# Side-chain replacements in a nanobody against a helix-turn-helix protein

A surface that mixes aromatic rings with charged side chains poses a chemical problem: a binder must cover the nonpolar patches without leaving nearby charges cut off from water and unpaired. The target here, a helix-turn-helix domain-containing protein from Gammaproteobacteria, presents such a surface across its helices and loops.

Target sequence: MKKTLRYNYRLKPTAQQEAKLIEFGSYARGLWNFLLSENKRQYEVDKTFIFYNEMASKIKEIKKLPEFAWVKAFDSGASQQVARDLDTALKKGTSKTSHQHFPKFKISYRVKKQHNDSYRSVNNNNCIRIEKGAITLPKVGAVPIVLHRCLVSKIKTATF

Starting nanobody (VHH): QVQLVETGGGLVQPGGSLRLSCTASGFTFDLYAMHWVRQAPGKGLEWLSGIMPYGEFTFYADSVKGRFTISRDNAKNTLYLQMNSLQPDDTAVYFCAKEQRPFIPGGNYYWGQGTQVTVSS

Here is the predicted structure of the unmutated complex.
Amino acid sequence: MKKTLRYNYRLKPTAQQEAKLIEFGSYARGLWNFLLSENKRQYEVDKTFIFYNEMASKIKEIKKLPEFAWVKAFDSGASQQVARDLDTALKKGTSKTSHQHFPKFKISYRVKKQHNDSYRSVNNNNCIRIEKGAITLPKVGAVPIVLHRCLVSKIKTATF
Amino acid sequence: QVQLVETGGGLVQPGGSLRLSCTASGFTFDLYAMHWVRQAPGKGLEWLSGIMPYGEFTFYADSVKGRFTISRDNAKNTLYLQMNSLQPDDTAVYFCAKEQRPFIPGGNYYWGQGTQVTVSS
Repeated sequence: MKKTLRYNYRLKPTAQQEAKLIEFGSYARGLWNFLLSENKRQYEVDKTFIFYNEMASKIKEIKKLPEFAWVKAFDSGASQQVARDLDTALKKGTSKTSHQHFPKFKISYRVKKQHNDSYRSVNNNNCIRIEKGAITLPKVGAVPIVLHRCLVSKIKTATF
Repeated sequence: QVQLVETGGGLVQPGGSLRLSCTASGFTFDLYAMHWVRQAPGKGLEWLSGIMPYGEFTFYADSVKGRFTISRDNAKNTLYLQMNSLQPDDTAVYFCAKEQRPFIPGGNYYWGQGTQVTVSS
């Protein structure tokens, strides 16, 4: 029987790496909100929803726009994961057999700073590695960690 | 140059209504969420309401929910705030605000000069 294990580690990022991690958390929220807005607009036009393949296409399209340069700067595995998570949430929220609610915006737009953002990176092509007491993350680099347990399998995703 | 110009403020009696407008220029208006914020005399900034770029979602502070309605007309590059059931503690300078980047809060916000709303007998 195959099972997925989750491990929590304490990170010791540099100030620069910590700023990048926080910034990527806000990017994940922004991308979720963008895709949800596109879904709302689509539904009002023709009563259909946008799922993963079209979400991925829309992400690719907005990366070409100067105003969305932050999407291009984001971890590409993480942007794919935002789309997959929203796809899952939409399918659960529209299912006749599910008690799940329709996905909601992850923070109202305010002039005040928002807190508690997170993002999930995906280990495509071995881009996430734990070596010599550090985890290597796309566009962040090698971040020292406090290892307090043995890893038993290859990393699939990392959440920050 | 990002420019935001608020109009429509004034003196109104308690229970009255006002409609504020914010005319935007210098950026692609329909790519950005917009907000209304106020500052009462001697107080800090209070966020009131936000609206997504297509008008598809709106958000309100508890203090104004049910009384205030945010809207936008992207063809006219204009943001609106309909304020009903005004009370004396709604007296403030009202500002519209633009996010620095599409869909990402944070960074430097752009503000108008504000419009004064005074609610008194």

All structures and effects on binding described here come from computation, not from measurement. Residues are numbered sequentially along each chain, without an antibody numbering scheme. Each round is compared with the parent sequence, the best design up to that point.

In the starting model, the binder's third complementarity-determining loop (CDR3) lies against target Tyr27, Phe34, Phe68 and Trp70. CDR2 meets the helical stretch from target Ser37 to Arg41, as well as target Phe105, while CDR1 reaches target Glu67 and Phe68.

## Round 1: Glu56Pro and Phe103Leu

Replacing Glu56 in CDR2 with proline and Phe103 in CDR3 with leucine is predicted to be harmful. In the parent sequence, Glu56 hydrogen-bonds to target Ser37 and rests against Lys40, while Phe103 sits among target Gly30, Asn33, Phe34, Ser37 and Phe68. The variant cannot be placed reliably. Proline lacks the hydrogen-bonding side chain and leucine the broad ring, so either could be responsible.

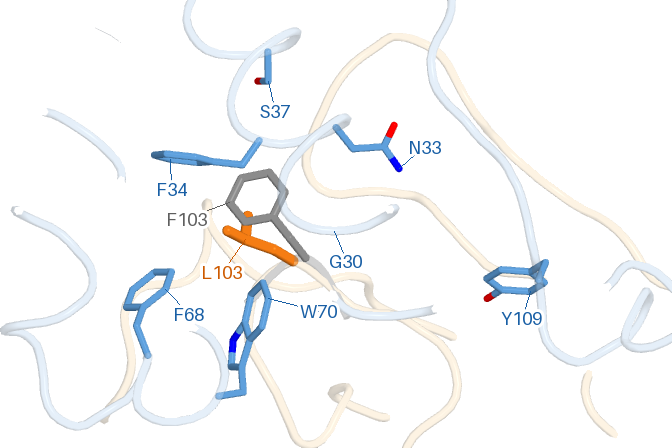
Phe103Leu near target Phe34 and Phe68, with the old side chain in gray, the new one in orange and target residues in blue. In every panel, a dashed line is a polar contact in that particular model; a bond that most other predictions lack is treated as absent in the text.

## Round 2: Tyr32Asp

With Tyr32Asp in CDR1, the nanobody is less likely to bind, by the model. The tyrosine only grazes target Glu67, and no dependable bound structure emerges for the variant. Repulsion between the carboxylates is possible, as is a loss of support that the ring gives the binder's own loops.

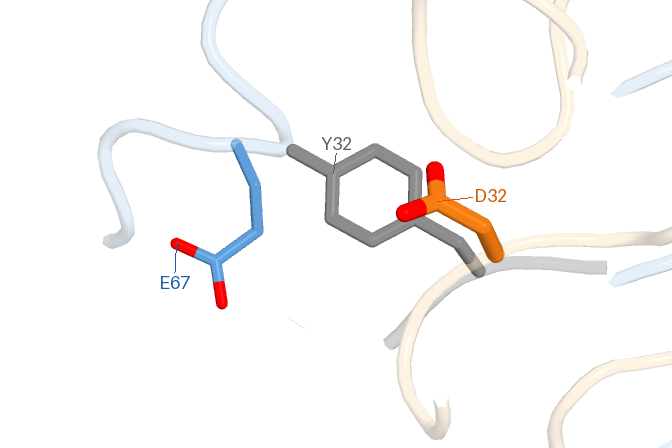
Tyr32Asp beside target Glu67.

## Round 3: Arg101Val and Pro102Glu

The CDR3 pair Arg101Val and Pro102Glu is predicted to be harmful. Arg101 forms a salt bridge with target Glu23, hydrogen-bonds to Tyr27 and lies against Trp70. Binder Pro102 contacts target Glu67 and Phe68, and its backbone hydrogen-bonds to Trp70. The variant's contacts are uncertain, but valine may be too short, and glutamate may bring an unwelcome charge toward target Glu67.

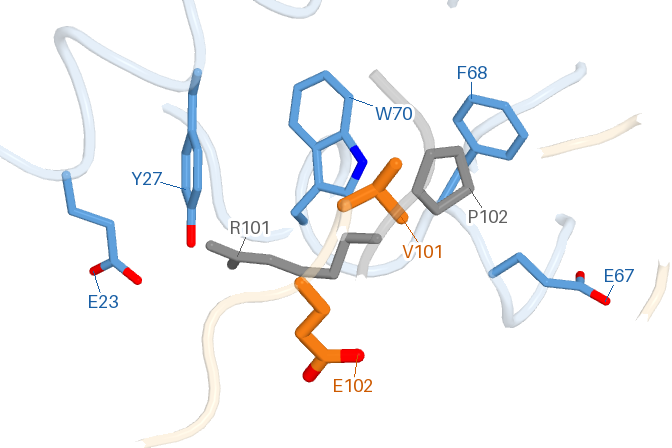
Arg101Val and Pro102Glu laid onto the parent pose, with target Glu23, Tyr27, Glu67, Phe68 and Trp70.

## Round 4: Ala33Arg and Ile104Val

Combining Ala33Arg in CDR1 with Ile104Val in CDR3 makes binding less likely in the model. Ala33 has no persistent target contact, whereas Ile104 nestles against target Tyr27 and Trp70. With no trustworthy placement of the variant, crowding by arginine and reduced nonpolar coverage by valine both remain plausible causes.

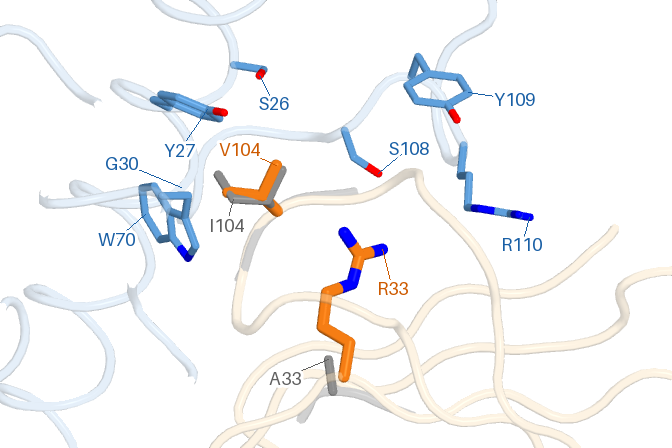
Ala33Arg and Ile104Val, with target residues including Tyr27, Trp70 and Tyr109.

## Round 5: Tyr54Thr and Glu56Ala

Shortening CDR2 side chains through Tyr54Thr and Glu56Ala is expected to be harmful. Tyr54 hydrogen-bonds to target Glu38 and leans on Arg41, while binder Glu56 engages target Ser37 and Lys40. The smaller residues probably cannot span the gap to this helix, although the model settles on no clear arrangement.

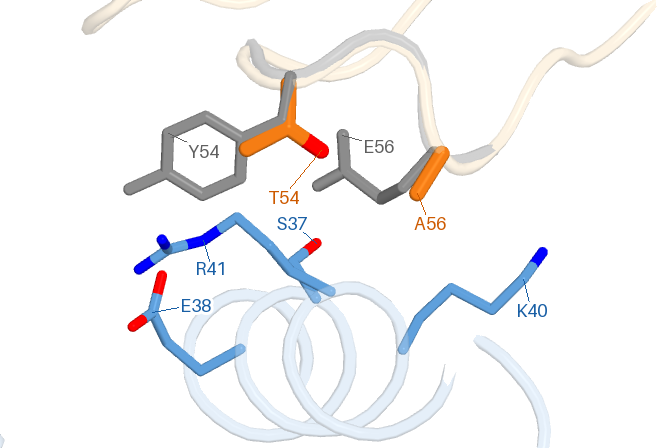
Tyr54Thr and Glu56Ala superimposed on the parent pose, beside target Ser37, Glu38, Lys40 and Arg41.

## Round 6: Phe103Gln

On its own, Phe103Gln is predicted to be very harmful. A flexible polar amide replaces the ring that lies against target Gly30, Phe34 and Phe68, and the complex is no longer well defined. Glycine leaves room on a helix surface, and a flat ring probably fills that space beside the target's aromatics much better.

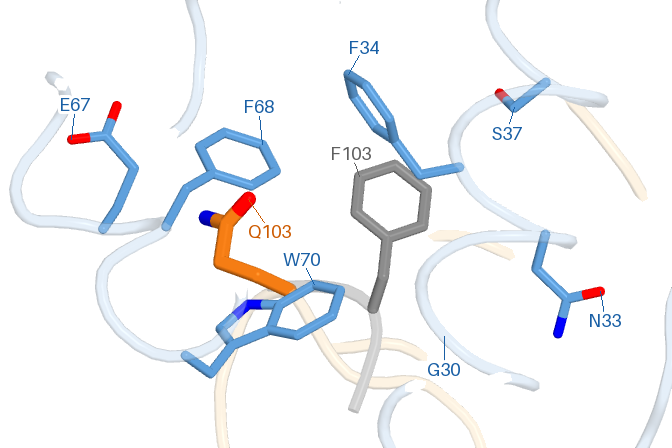
Phe103Gln amid target Gly30, Asn33, Phe34, Ser37 and Phe68.

## Round 7: Ala33Ile and Phe103Asn

A variant carrying Ala33Ile and Phe103Asn is less likely to bind, by the model. Ala33 has no steady contact to lose, but asparagine removes the ring next to target Phe34 and Phe68. The new contacts cannot be assigned. The result agrees with round 6, though isoleucine may also contribute.

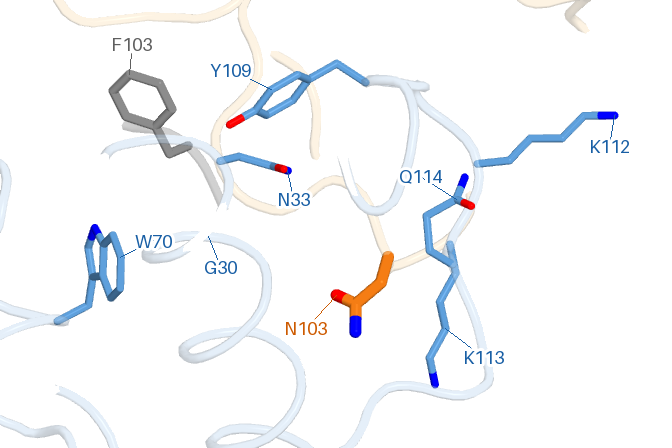
Phe103Asn overlaid on the parent pose, with target residues including Gly30, Asn33 and Trp70.

## Round 8: Tyr54Asn and Ile104Pro

Together, Tyr54Asn and Ile104Pro are predicted to be harmful. They remove the tyrosine that reaches target Glu38 and Arg41 and the isoleucine that covers target Tyr27 and Trp70. Proline could also distort CDR3, but no reliable structure is available to check this. The starting design remains the parent sequence.

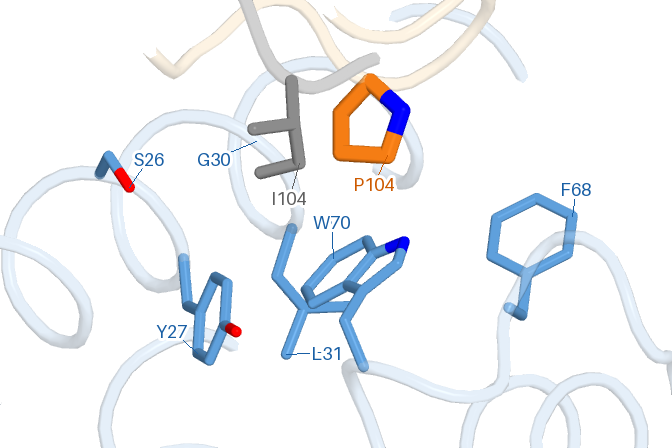
Ile104Pro near target Tyr27, Gly30 and Trp70.

## Round 9: Glu56Gln and Arg101Met

Glu56Gln with Arg101Met is predicted to be harmless, leaving binding about unchanged. Gln56 keeps the hydrogen bond to target Ser37 and touches target Phe105 instead of Lys40. Met101 gives up arginine's polar bonds but lies against target Tyr27 and Trp70, and the backbone of binder Pro105 gains a hydrogen bond to target Arg29. The charges thus appear dispensable in this combination. Neither replacement is carried forward.

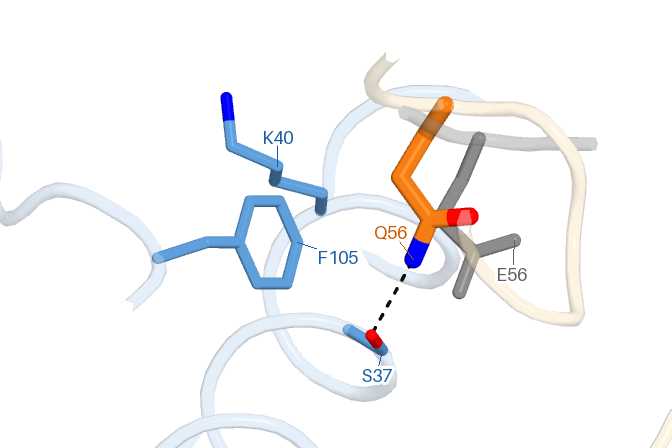
Glu56Gln with target Ser37, Lys40 and Phe105.

## Round 10: Glu56Tyr

The single replacement Glu56Tyr is predicted to be helpful. Tyrosine gives up the hydrogen bond to target Ser37 and spreads across Lys40, Arg41 and Glu44. Elsewhere, binder Thr28 gains a hydrogen bond to target Glu67. Long charged side chains have nonpolar stems, and covering them with a ring may explain the gain. This variant becomes the parent sequence.

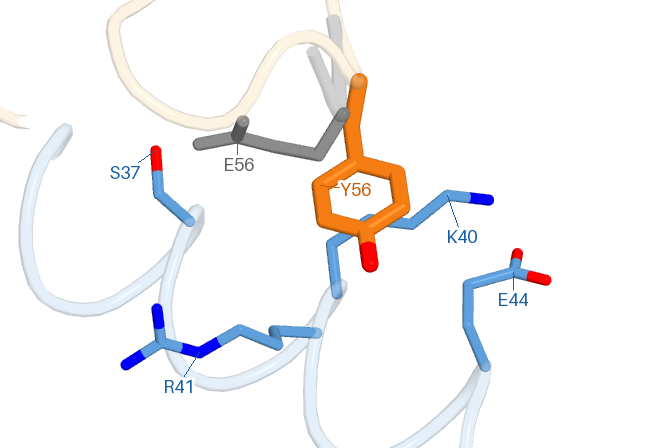
Glu56Tyr alongside target Ser37, Lys40, Arg41 and Glu44.

## Round 11: Phe103Tyr and Pro105Leu

Adding Phe103Tyr and Pro105Leu in CDR3 makes the nanobody more likely to bind, by the model. Tyr103 keeps the neighbors of phenylalanine and adds a backbone hydrogen bond to target Asn33. Where proline rests on target Arg29, Leu105 meets target Ile107 and hydrogen-bonds with Ser108, backbone to backbone. Unlike proline, leucine has an amide hydrogen, which may permit this pairing.

The binder also shifts. Its framework Trp47 trades target Arg110 for Lys112, its Tyr54 leaves target Ser37 and Glu38 and hydrogen-bonds to Arg41, and its Ile104 gains a backbone hydrogen bond to target Arg29. Neither replacement can be credited alone, and both are carried forward.

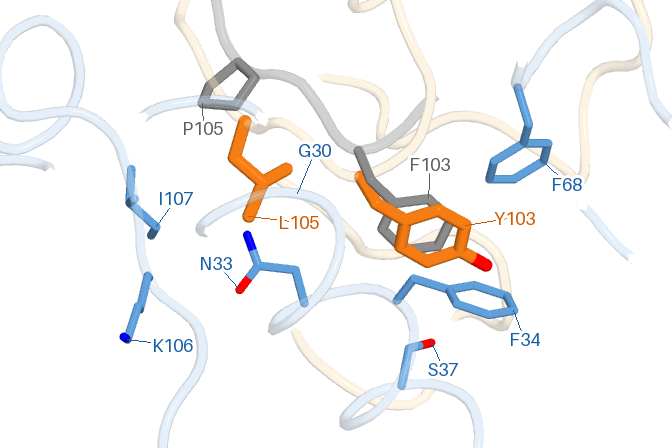
Phe103Tyr and Pro105Leu, with target residues including Asn33, Phe34, Phe68 and Ile107.

## Round 12: Tyr56Glu and Gly106Asp

The reversal Tyr56Glu, paired with Gly106Asp in CDR3, is predicted to be helpful. Position 56 leaves target Arg41 and Glu44, regaining the Ser37 hydrogen bond and the contact with Lys40. Asp106, like glycine, only skims target Arg29, Ser108 and Val111. Binder Pro102 recovers its backbone bond to target Trp70, while binder Phe57 parts from target Lys40 and binder Arg101 loses its bond to target Tyr27.

These contacts do not clearly explain the gain. Aspartate may suit the basic surroundings, or the shifted pose may alter the preference seen in round 10. Both replacements enter the parent sequence.

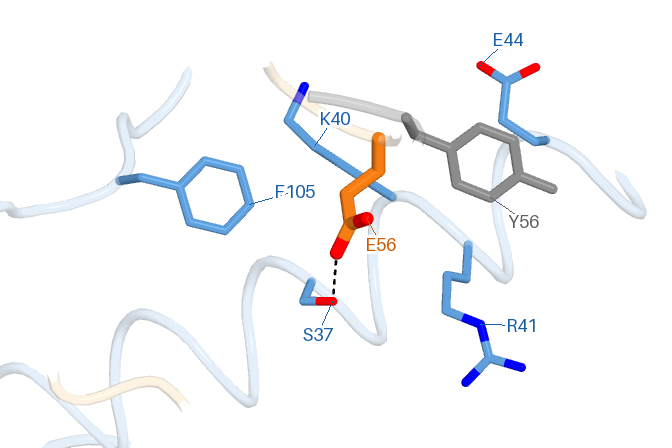
Tyr56Glu with target Ser37, Lys40, Arg41, Glu44 and Phe105.

## Round 13: Phe57Asp and Leu105Pro

By the model, Phe57Asp in CDR2 together with Leu105Pro makes binding less likely. Asp57 still touches target Phe105 and adds a salt bridge to Lys40. Binder Pro105 rests against target Ser108 but loses the backbone pairing and the Ile107 contact. Backbone bonds to target Asn33 and Arg29 also disappear, while hydrogen bonds to Tyr27 and Ser37 form. The new polar contacts apparently cannot offset the lost nonpolar surface and backbone bonding, and the parent sequence is retained.

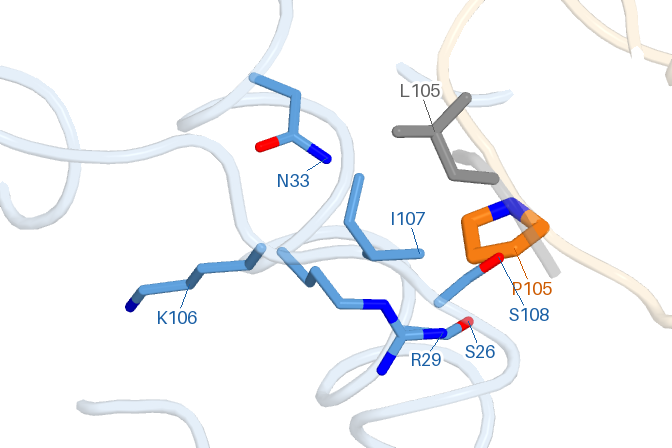
Leu105Pro near target Arg29, Ile107 and Ser108.

## Round 14: Tyr109Pro

Tyr109Pro in CDR3 is predicted to be harmful and is not kept. The tyrosine merely brushes target Val111, and proline makes no lasting contact. So small a difference explains little, but proline may disturb the shape of the loop.

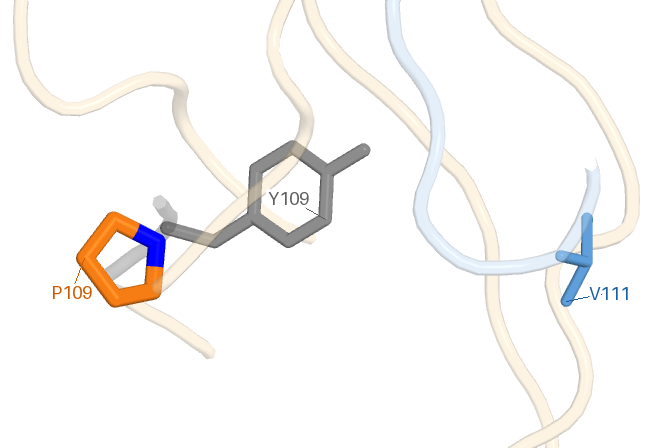
Tyr109Pro beside target Val111.

## Round 15: Tyr32Lys

Tyr32Lys leaves the nanobody far less likely to bind, by the model. Lysine turns a marginal contact with target Glu67 into a salt bridge, but binder Leu31 loses touch with that glutamate, and binder Pro102 loses its backbone bond to target Trp70. Since aspartate is also unfavorable here, the ring probably supports the neighboring loops in a way that neither charged residue can. The replacement is not kept.

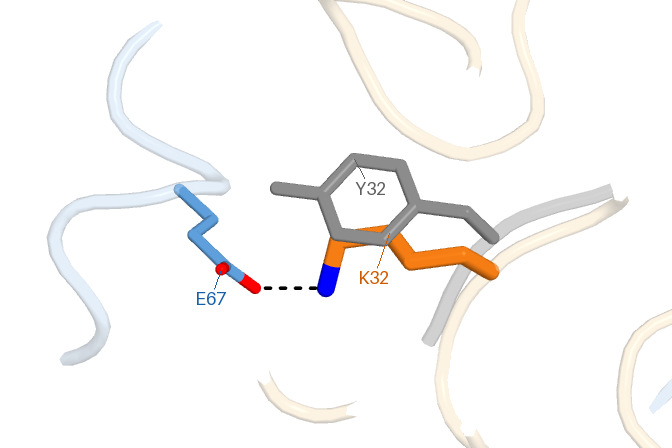
Tyr32Lys beside target Glu67.

## The final design and the preferences of the site

The best design is that of round 12, which differs from the start by Phe103Tyr, Pro105Leu and Gly106Asp. It is predicted to be far more likely to bind than the start, and its interface is modelled with confidence.

Final sequence: QVQLVETGGGLVQPGGSLRLSCTASGFTFDLYAMHWVRQAPGKGLEWLSGIMPYGEFTFYADSVKGRFTISRDNAKNTLYLQMNSLQPDDTAVYFCAKEQRPYILDGNYYWGQGTQVTVSS

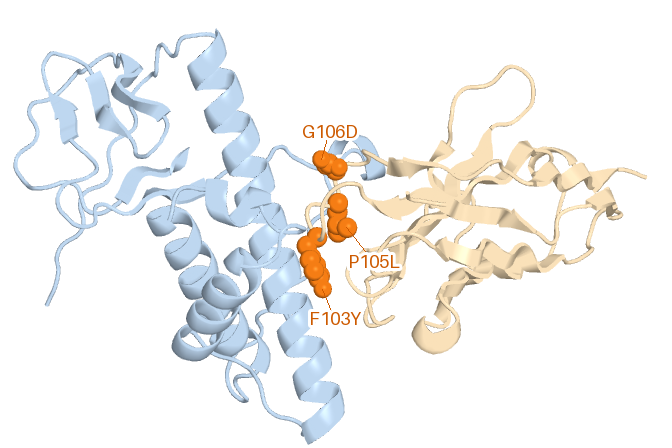
The final complex, with the target in pale blue, the binder in pale orange and the side chains that differ from the start as orange spheres.

The predictions favor an interface built around CDR3. Binder position 103 is best served by an aromatic ring against target Gly30, Phe34 and Phe68. Evidence from paired replacements also supports nonpolar neighbors: Pro102 by target Phe68, Ile104 on target Tyr27 and Trp70, and Leu105 on target Ile107, with its backbone free to pair with Ser108. Binder position 101 appears to need length more than charge, and aspartate is accommodated at 106.

In CDR2, the favored design keeps aromatic residues, with Tyr54 against target Arg41 and Phe57 and Phe59 against target Phe105. Binder position 56 accepts glutamate, glutamine or tyrosine, depending on context. The predictions disfavor nonaromatic residues at binder position 103, either charge in place of Tyr32, and proline at 109. Variants introducing proline at 56, 104 or 105 also fare worse, though each carries another replacement. A new salt bridge is not expected to help when it comes at the cost of packing and backbone hydrogen bonds.